Mutating a minibinder against a Cronobacter DUF2750 protein

The binder covers an acidic surface of a DUF2750 domain-containing protein from Cronobacter: an exposed strand edge, flanked by loops bearing aspartates, glutamates, isoleucines and a tryptophan. Every structure and binding verdict here comes from computation, not from experiment.

Target sequence: MKPSLQEINALFNKDGKERYQYFIKHVVDWECVWSLKDAQGFVTTEDADGKLSLPLWPAEAFARKCAIDEWIDIPAISISLDELMDDLLPDLIEDNIHVIAFMAPSEITVPTLSAIEVLNDLTEECNKY

Starting binder sequence: MYEFALQFFRGGDKMIAKLSIKSIDENGDTSQYIFRFVVPAEKAEEVKKILVELYRKLEEILQ

Predicted starting complex, target first:
């Protein structure tokens, strides 16, 4: 899936709740998700309270728009929906790592959700078939 | 009025810390300043402690 430049800009200008709803629907529809990962592992964020989070995007183009500054040389990788739900999200739950769904490049205060919330919402969306 | 945010971004061999200070004047107009700190991974925990302390003190004094 390759969204147009206009679509990318419009979605990044939506608020976090709108981007999250887009994320859930399109990750299930396209059956994949994207993140940034190299040999050292996935990129992460941490807030002032020590809360760790891992960013996920619904398409490669969105992840690449966030690969700036410290992340500029870190590759975008795809993760199948099955791997996300069966492997990655359970590992994040176990490690108490939250999810940033559809992070925008200009955001410093990013909306996060627990990995169990994301897993539940993906499960609900999958059940609509 | 001031709104503060502090976030750490990790990937590869380094950490970036971003401290945002957003001021809102009496007309509701906003200004935002973002301070970016590039930190080698081996110094990340020490710098994080300093910035978290700074952030919390600024919140206390200016909120």
């Amino acid at each position: 899936m390759k969204p147009s430049l206009q679509e990318i800009n419009a979605l990044f200008n939506k608020d976090g709740k709108e981007r999250y709803q887009y994320f859930i629907k399109h990750v299930v529809d396209w059956e994949c998700v994207w993140s940034l990962k190299d040999a050292q592992g996935f990129v992460t964020t941490e807030d002032a309270d020590g809360k760790l989070s891992l960013p996920l995007w619904p398409a490669e183009a969105f992840a690449r728009k966030c690969a700036i500054d410290e992340w500029i040389d870190i590759p975008a990788i795809s993760i199948s929906l099955d791997e996300l739900m069966d492997d990655l999200l359970p590992d994040l739950i176990e490690d108490n790592i939250h999810v940033i769904a559809f992070m925008a490049p200009s955001e410093i205060t990013v909306p996060t959700l627990s990995a169990i919330e994301v897993l539940n919402d993906l499960t609900e969306e999958c059940n609509k078939y | 009025m001031y709104e503060f945010a502090l976030q750490f971004f990790r990937g590869g061999d380094k950490m970036i810390a971003k401290l945002s200070i957003k001021s809102i004047d009496e007309n509701g107009d906003t200004s935002q300043y973002i301070f970016r700190f590039v930190v080698p991974a081996e110094k990340a925990e020490e710098v994080k402690k300093i910035l978290v302390e700074l952030y919390r003190k600024l919140e206390e004094i200016l909120q």

The 63-residue binder pairs its first strand with the target's, F8 and R10 making backbone hydrogen bonds to target E46 and T44. Its second and third strands reach target D69, E70 and I108, and its helix meets target E46, A48 and D49. Each mutant is made from, and compared with, the best design so far, called the incumbent.

1. F9V, G11K, S20L and R36S: the predicted change in binding is essentially none. At first-strand position 9, valine keeps target W71 but misses T45, E70 and M103, and S36 gives up a salt bridge to target D69. New bonds from binder K11 and K18 to target E70 may compensate. The starting design stays.

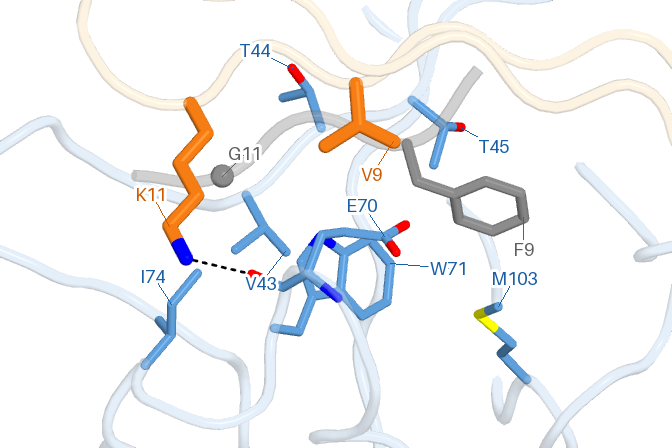
F9V and G11K near target T45, E70, W71 and M103, with old side chains gray, new ones orange and target residues blue. The close-ups each come from a single predicted structure, whose polar contacts are dashed; the text counts only contacts that most of the models share.

2. With E3Q, A5V, Q7L and I16V, the modelled grip neither tightens nor loosens. L7 lies against target T45 and D47 as glutamine does, but cannot hydrogen-bond to the E46 backbone. V5 gains target T109, V16 keeps target E70, and position 3 stays clear. None is carried forward.

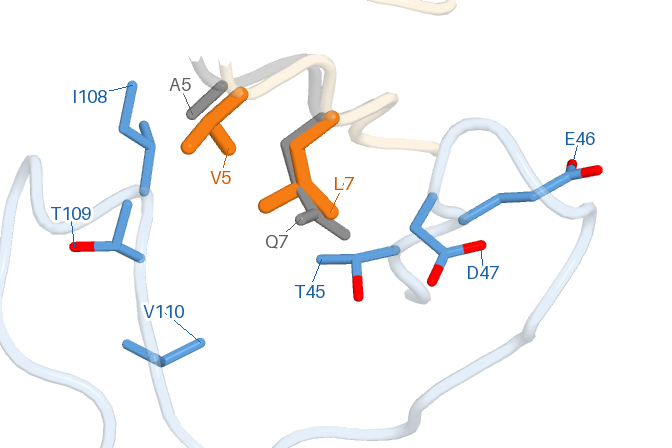
Q7L and A5V near target T45, E46, D47 and T109.

3. With A5Q, F8W, F9Y and I34L on the binder, predicted affinity falls far below the incumbent's. No reliable pose emerges. In the incumbent, F8 and F9 sit against the target strand and I34 meets target I108; larger rings might crowd the strand pairing, but no single mutation can be blamed.

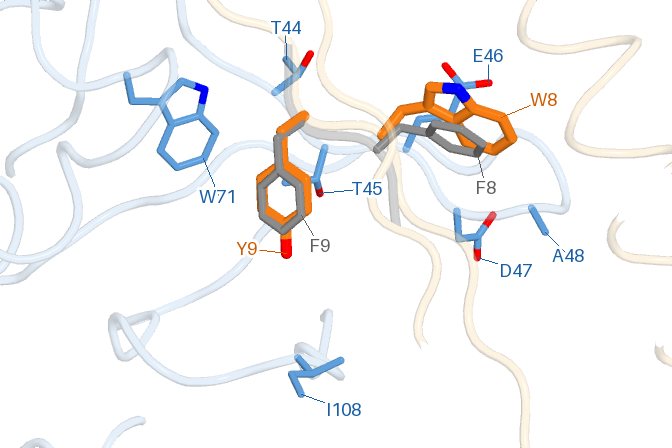
F9Y and F8W near target T45, E46, D47 and W71.

4. Y55F moves predicted binding in neither direction. Either ring at this helix position rests on target A48, suggesting that the hydroxyl adds little. Tyrosine stays.

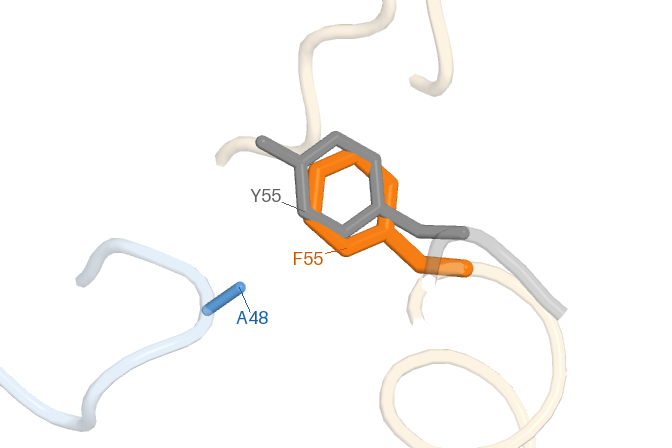
Y55F beside target A48.

5. With R10T, G12V, K48Y and R56F, the computed grip loosens greatly, and the binder cannot be placed with confidence. The mutations remove the salt bridges from R10 and K48 to target E46, and from R56 to target D49. Losing positive charge against an acidic surface is a plausible cause, though valine may also strain the loop at 12.

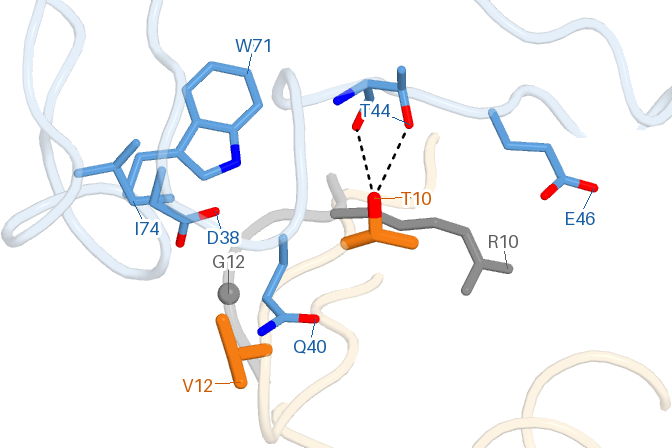
R10T and G12V near target D38, T44, E46 and W71.

6. With D13E, expected affinity matches the incumbent's. The loop aspartate hydrogen-bonds to target Q40, whereas the longer glutamate only grazes it, so that bond seems dispensable. The mutation is not kept.

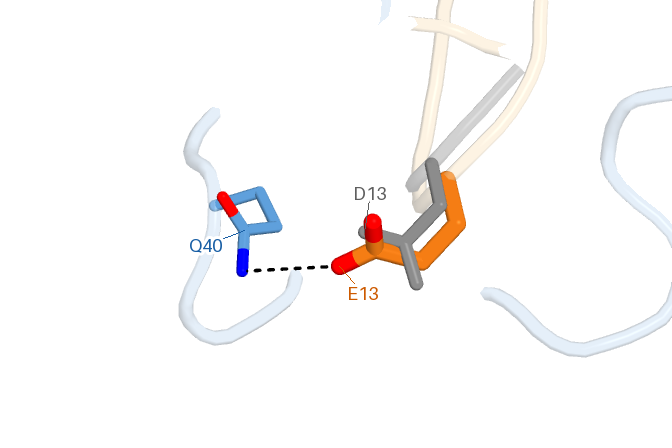
D13E beside target Q40.

7. D13H and K14R send predicted binding downward. Histidine replaces the partner of target Q40, while K14, on the second strand, has no lasting contact to lose. The mutant's pose is too uncertain to explain the drop, and D13E argues against the Q40 bond alone being responsible.

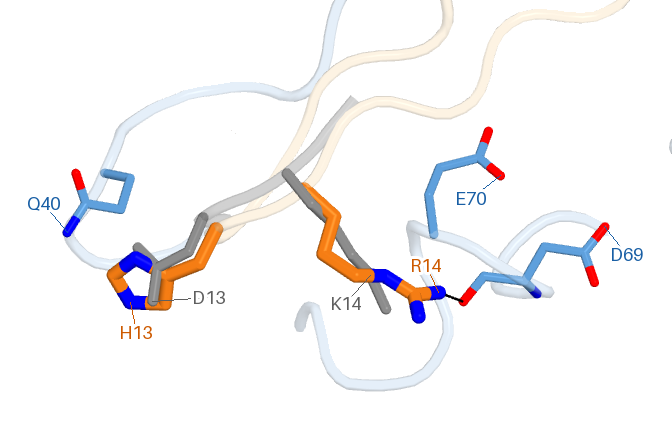
D13H and K14R near target Q40, D69 and E70.

8. With I16V alone, the modelled grip tightens. This second-strand residue loses a methyl group but still leans on target E70, and binder K18 loses its salt bridge to target D69. These contacts do not explain the gain, which the companion mutations in mutant 2 may mask. This mutant becomes the incumbent.

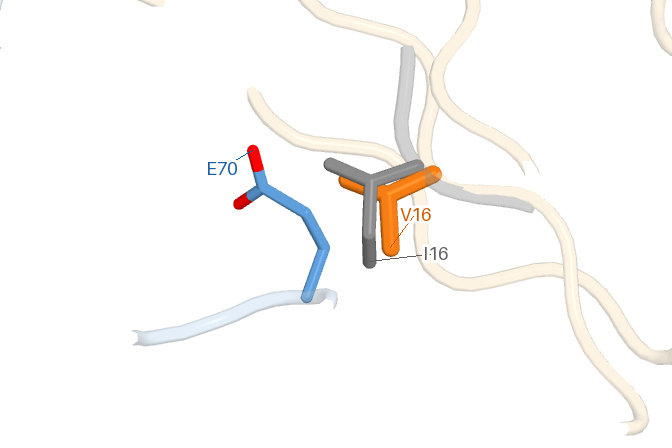
I16V beside target E70.

9. With Q7V and R10Y, predicted affinity rises above the incumbent's. Position 7 leaves target T45 and D47 for a hydrophobic contact with I108. Y10 preserves the backbone bonds to target T44 and W71, trades the E46 salt bridge for a hydrogen bond, and lays its ring across T44 and E46. Better packing at either position could be responsible, and both mutations are carried forward.

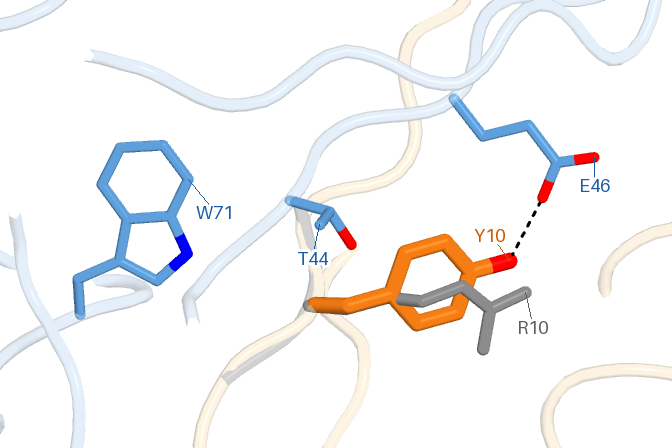
R10Y near target T44, E46 and W71.

10. For V7Q, V16I, K18Y and Q32K, the direction of computed binding is downward. The first two undo accepted mutations, returning position 7 to the target strand. Y18 reaches target I108 but forfeits the incumbent's salt bridges to D69 and E70, and binder Y10 loses its backbone bond to target W71. Any of these could matter; position 32 stays off the interface.

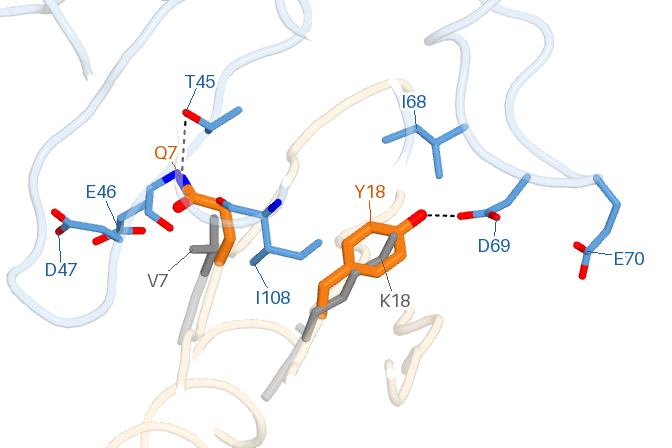
V7Q and K18Y near target E46, D47, D69, E70 and I108.

11. With V7L, Y10N, S20G and A41K, the predicted grip loosens sharply and the binder shifts. L7 moves from target I108 to T45 and D47, while N10 bonds to target T44 but no longer reaches E46. Losing the ring may be costly, and glycine may weaken the second strand. Helix position 41 makes no stable contact either way.

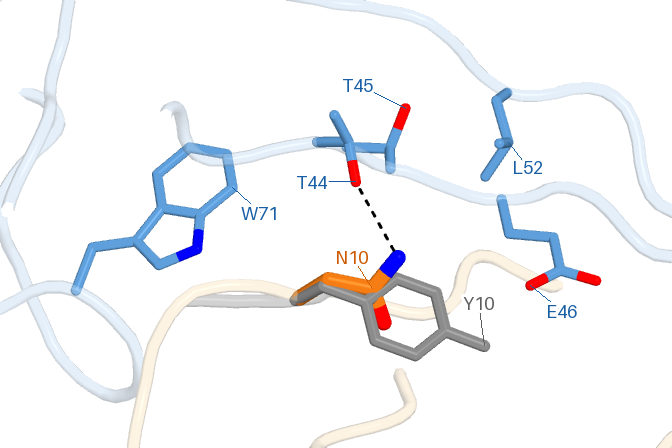
Y10N near target T44, T45, E46 and W71.

12. With S31K, computed affinity drops far below the incumbent's, and no trustworthy pose remains. This third-strand serine has no consistent contact with the target, so the contacts offer no explanation.

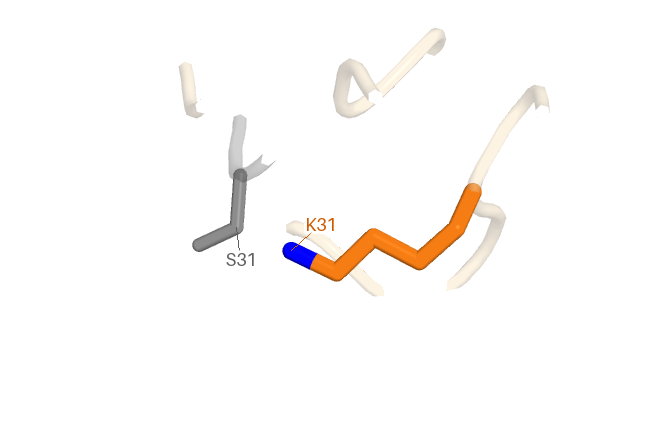
S31K laid onto the incumbent's pose, with no target residue close enough to draw.

13. K48N leaves predicted binding about level. On the helix, lysine lies against target E46 and forms a salt bridge with it; asparagine offers a hydrogen bond instead. A neutral polar partner apparently suffices, but the incumbent keeps its lysine.

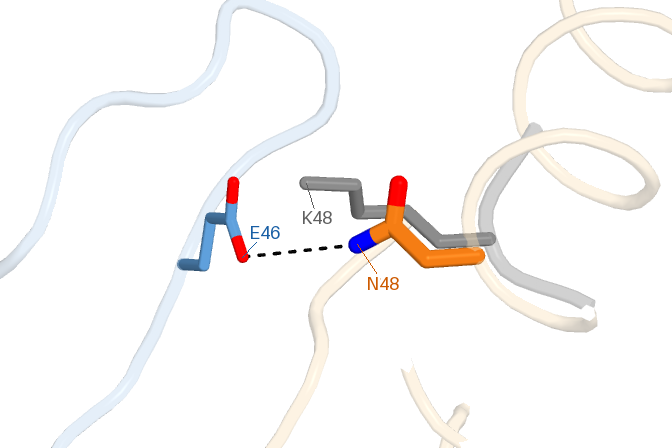
K48N beside target E46.

14. With K14R alone, the expected grip is about unchanged. Lysine only skims target D69, E70 and I72, whereas arginine hydrogen-bonds to the D69 backbone, to no evident benefit. This casts suspicion on D13H in mutant 7, although the background differs. K14 stays.

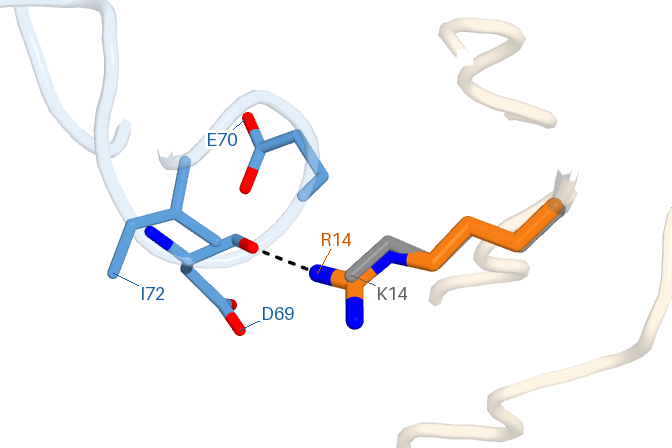
K14R near target D69, E70 and I72.

15. With Y55K, modelled affinity matches the incumbent's. Lysine covers target A48 in place of the ring, probably with its hydrocarbon stem. Binder L6 gains a backbone bond to that alanine, while binder R56 loses its salt bridge to target D49. The effects may cancel, and Y55 stays.

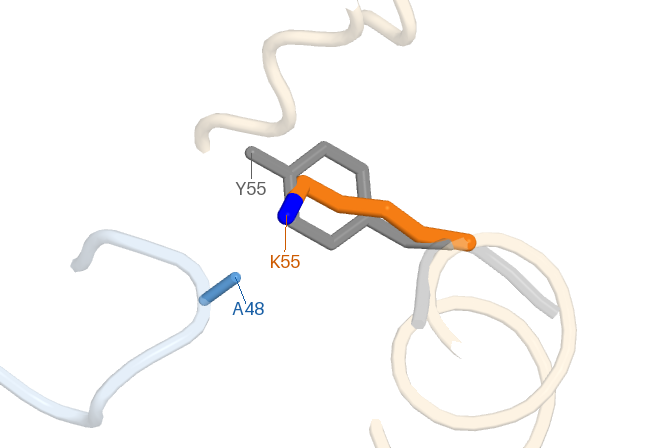
Y55K beside target A48.

16. F8Q, Y10W, G12H and K18N send predicted binding steeply downward. The strand pairing survives, and H12 adds contacts with target D38, Q40, G41 and I74. However, neither Q8 nor W10 packs against target E46 as the old rings do, N18 lacks the salt bridges to target D69 and E70, and binder V7 leaves target I108. These losses seem to outweigh the additions.

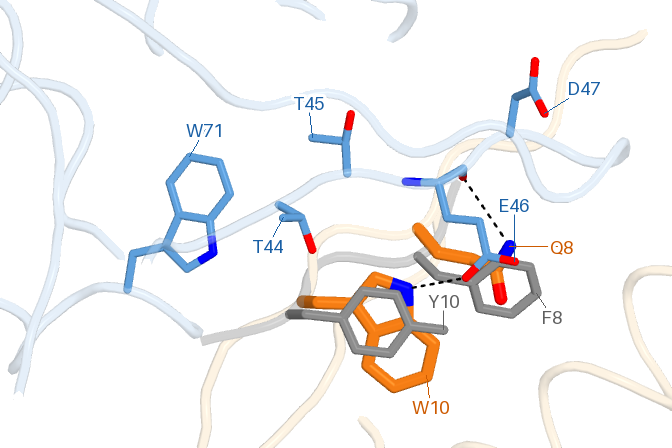
Y10W and F8Q near target T44, T45, E46 and W71.

17. With A5Y, L6N, Y10F and K14R, the computed grip loosens greatly. F10 lacks tyrosine's hydrogen bond to target E46 and its packing against T44. Yet Y5 gains target I108 and T109, and N6 and R14 bond to the target backbone at A48 and D69. The missing hydroxyl is one suspect, and asparagine's poor suitability for a strand is another; neither is isolated.

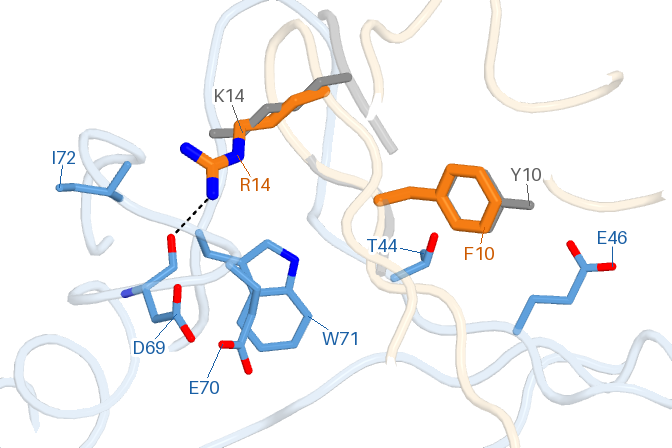
Y10F and K14R near target T44, E46, D69 and W71.

18. With G12N, D13G, D29N and S31K, predicted affinity increases over the incumbent's. Where G12 only brushes the target, N12 bonds through its backbone to target D38, hydrogen-bonds to the backbones of E70 and I72, and nestles against I74. G13 may help the loop turn, while N29 and K31 make no firm contact. The loop is the likeliest source of the gain, though untested alone, and the contacts do not reveal why S31K is tolerated here but not in mutant 12. All four are kept.

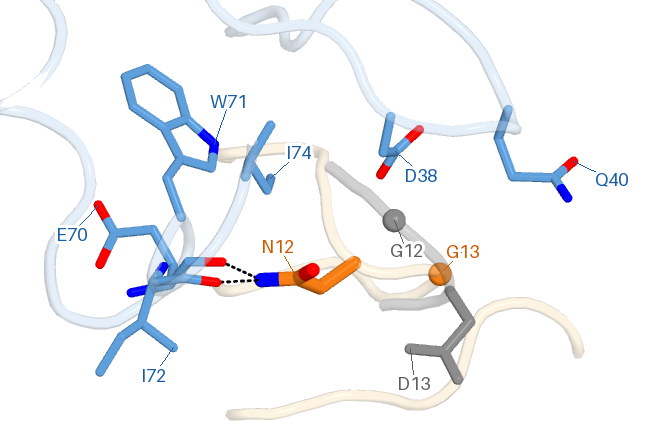
G12N and D13G near target D38, E70, I72 and I74.

Mutant 18 is the best design overall, carrying Q7V, R10Y, G12N, D13G, I16V, D29N and S31K. It is predicted to bind far better than the start, with a confidently modelled interface.

Final binder sequence: MYEFALVFFYGNGKMVAKLSIKSIDENGNTKQYIFRFVVPAEKAEEVKKILVELYRKLEEILQ

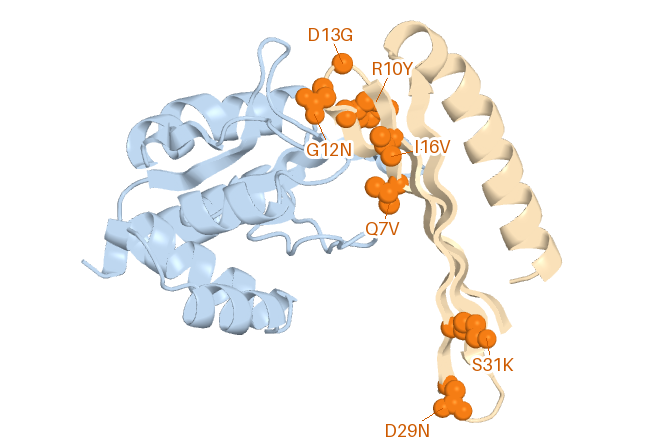
The whole final complex, with the target pale blue, the binder pale orange and side chains that differ from the start as orange spheres.

The predictions favor a binder strand that pairs with target T44 and E46 and covers the area with aromatic rings. Binder F8 lies over target E46 and D47, F9 against target T45, E70 and W71, and Y10 offers target E46 both packing and a hydrogen bond. They also favor compact valines at 7 and 16, facing target I108 and E70 respectively, and an asparagine-glycine loop at 12 and 13 that reaches the target backbone.

Around this core, binder K18, R36, K48 and R56 complement the target's acids, although position 48 accepts asparagine, and position 55 covers target A48 with either a ring or a lysine. The predictions disfavor removing several positive charges together, and mutants that replace F8, K18 or Y10 all fare worse. Those warnings come from combined mutations, so they identify risky positions without proving any one essential. Extra peripheral contacts do not appear to repay a disturbed central strand.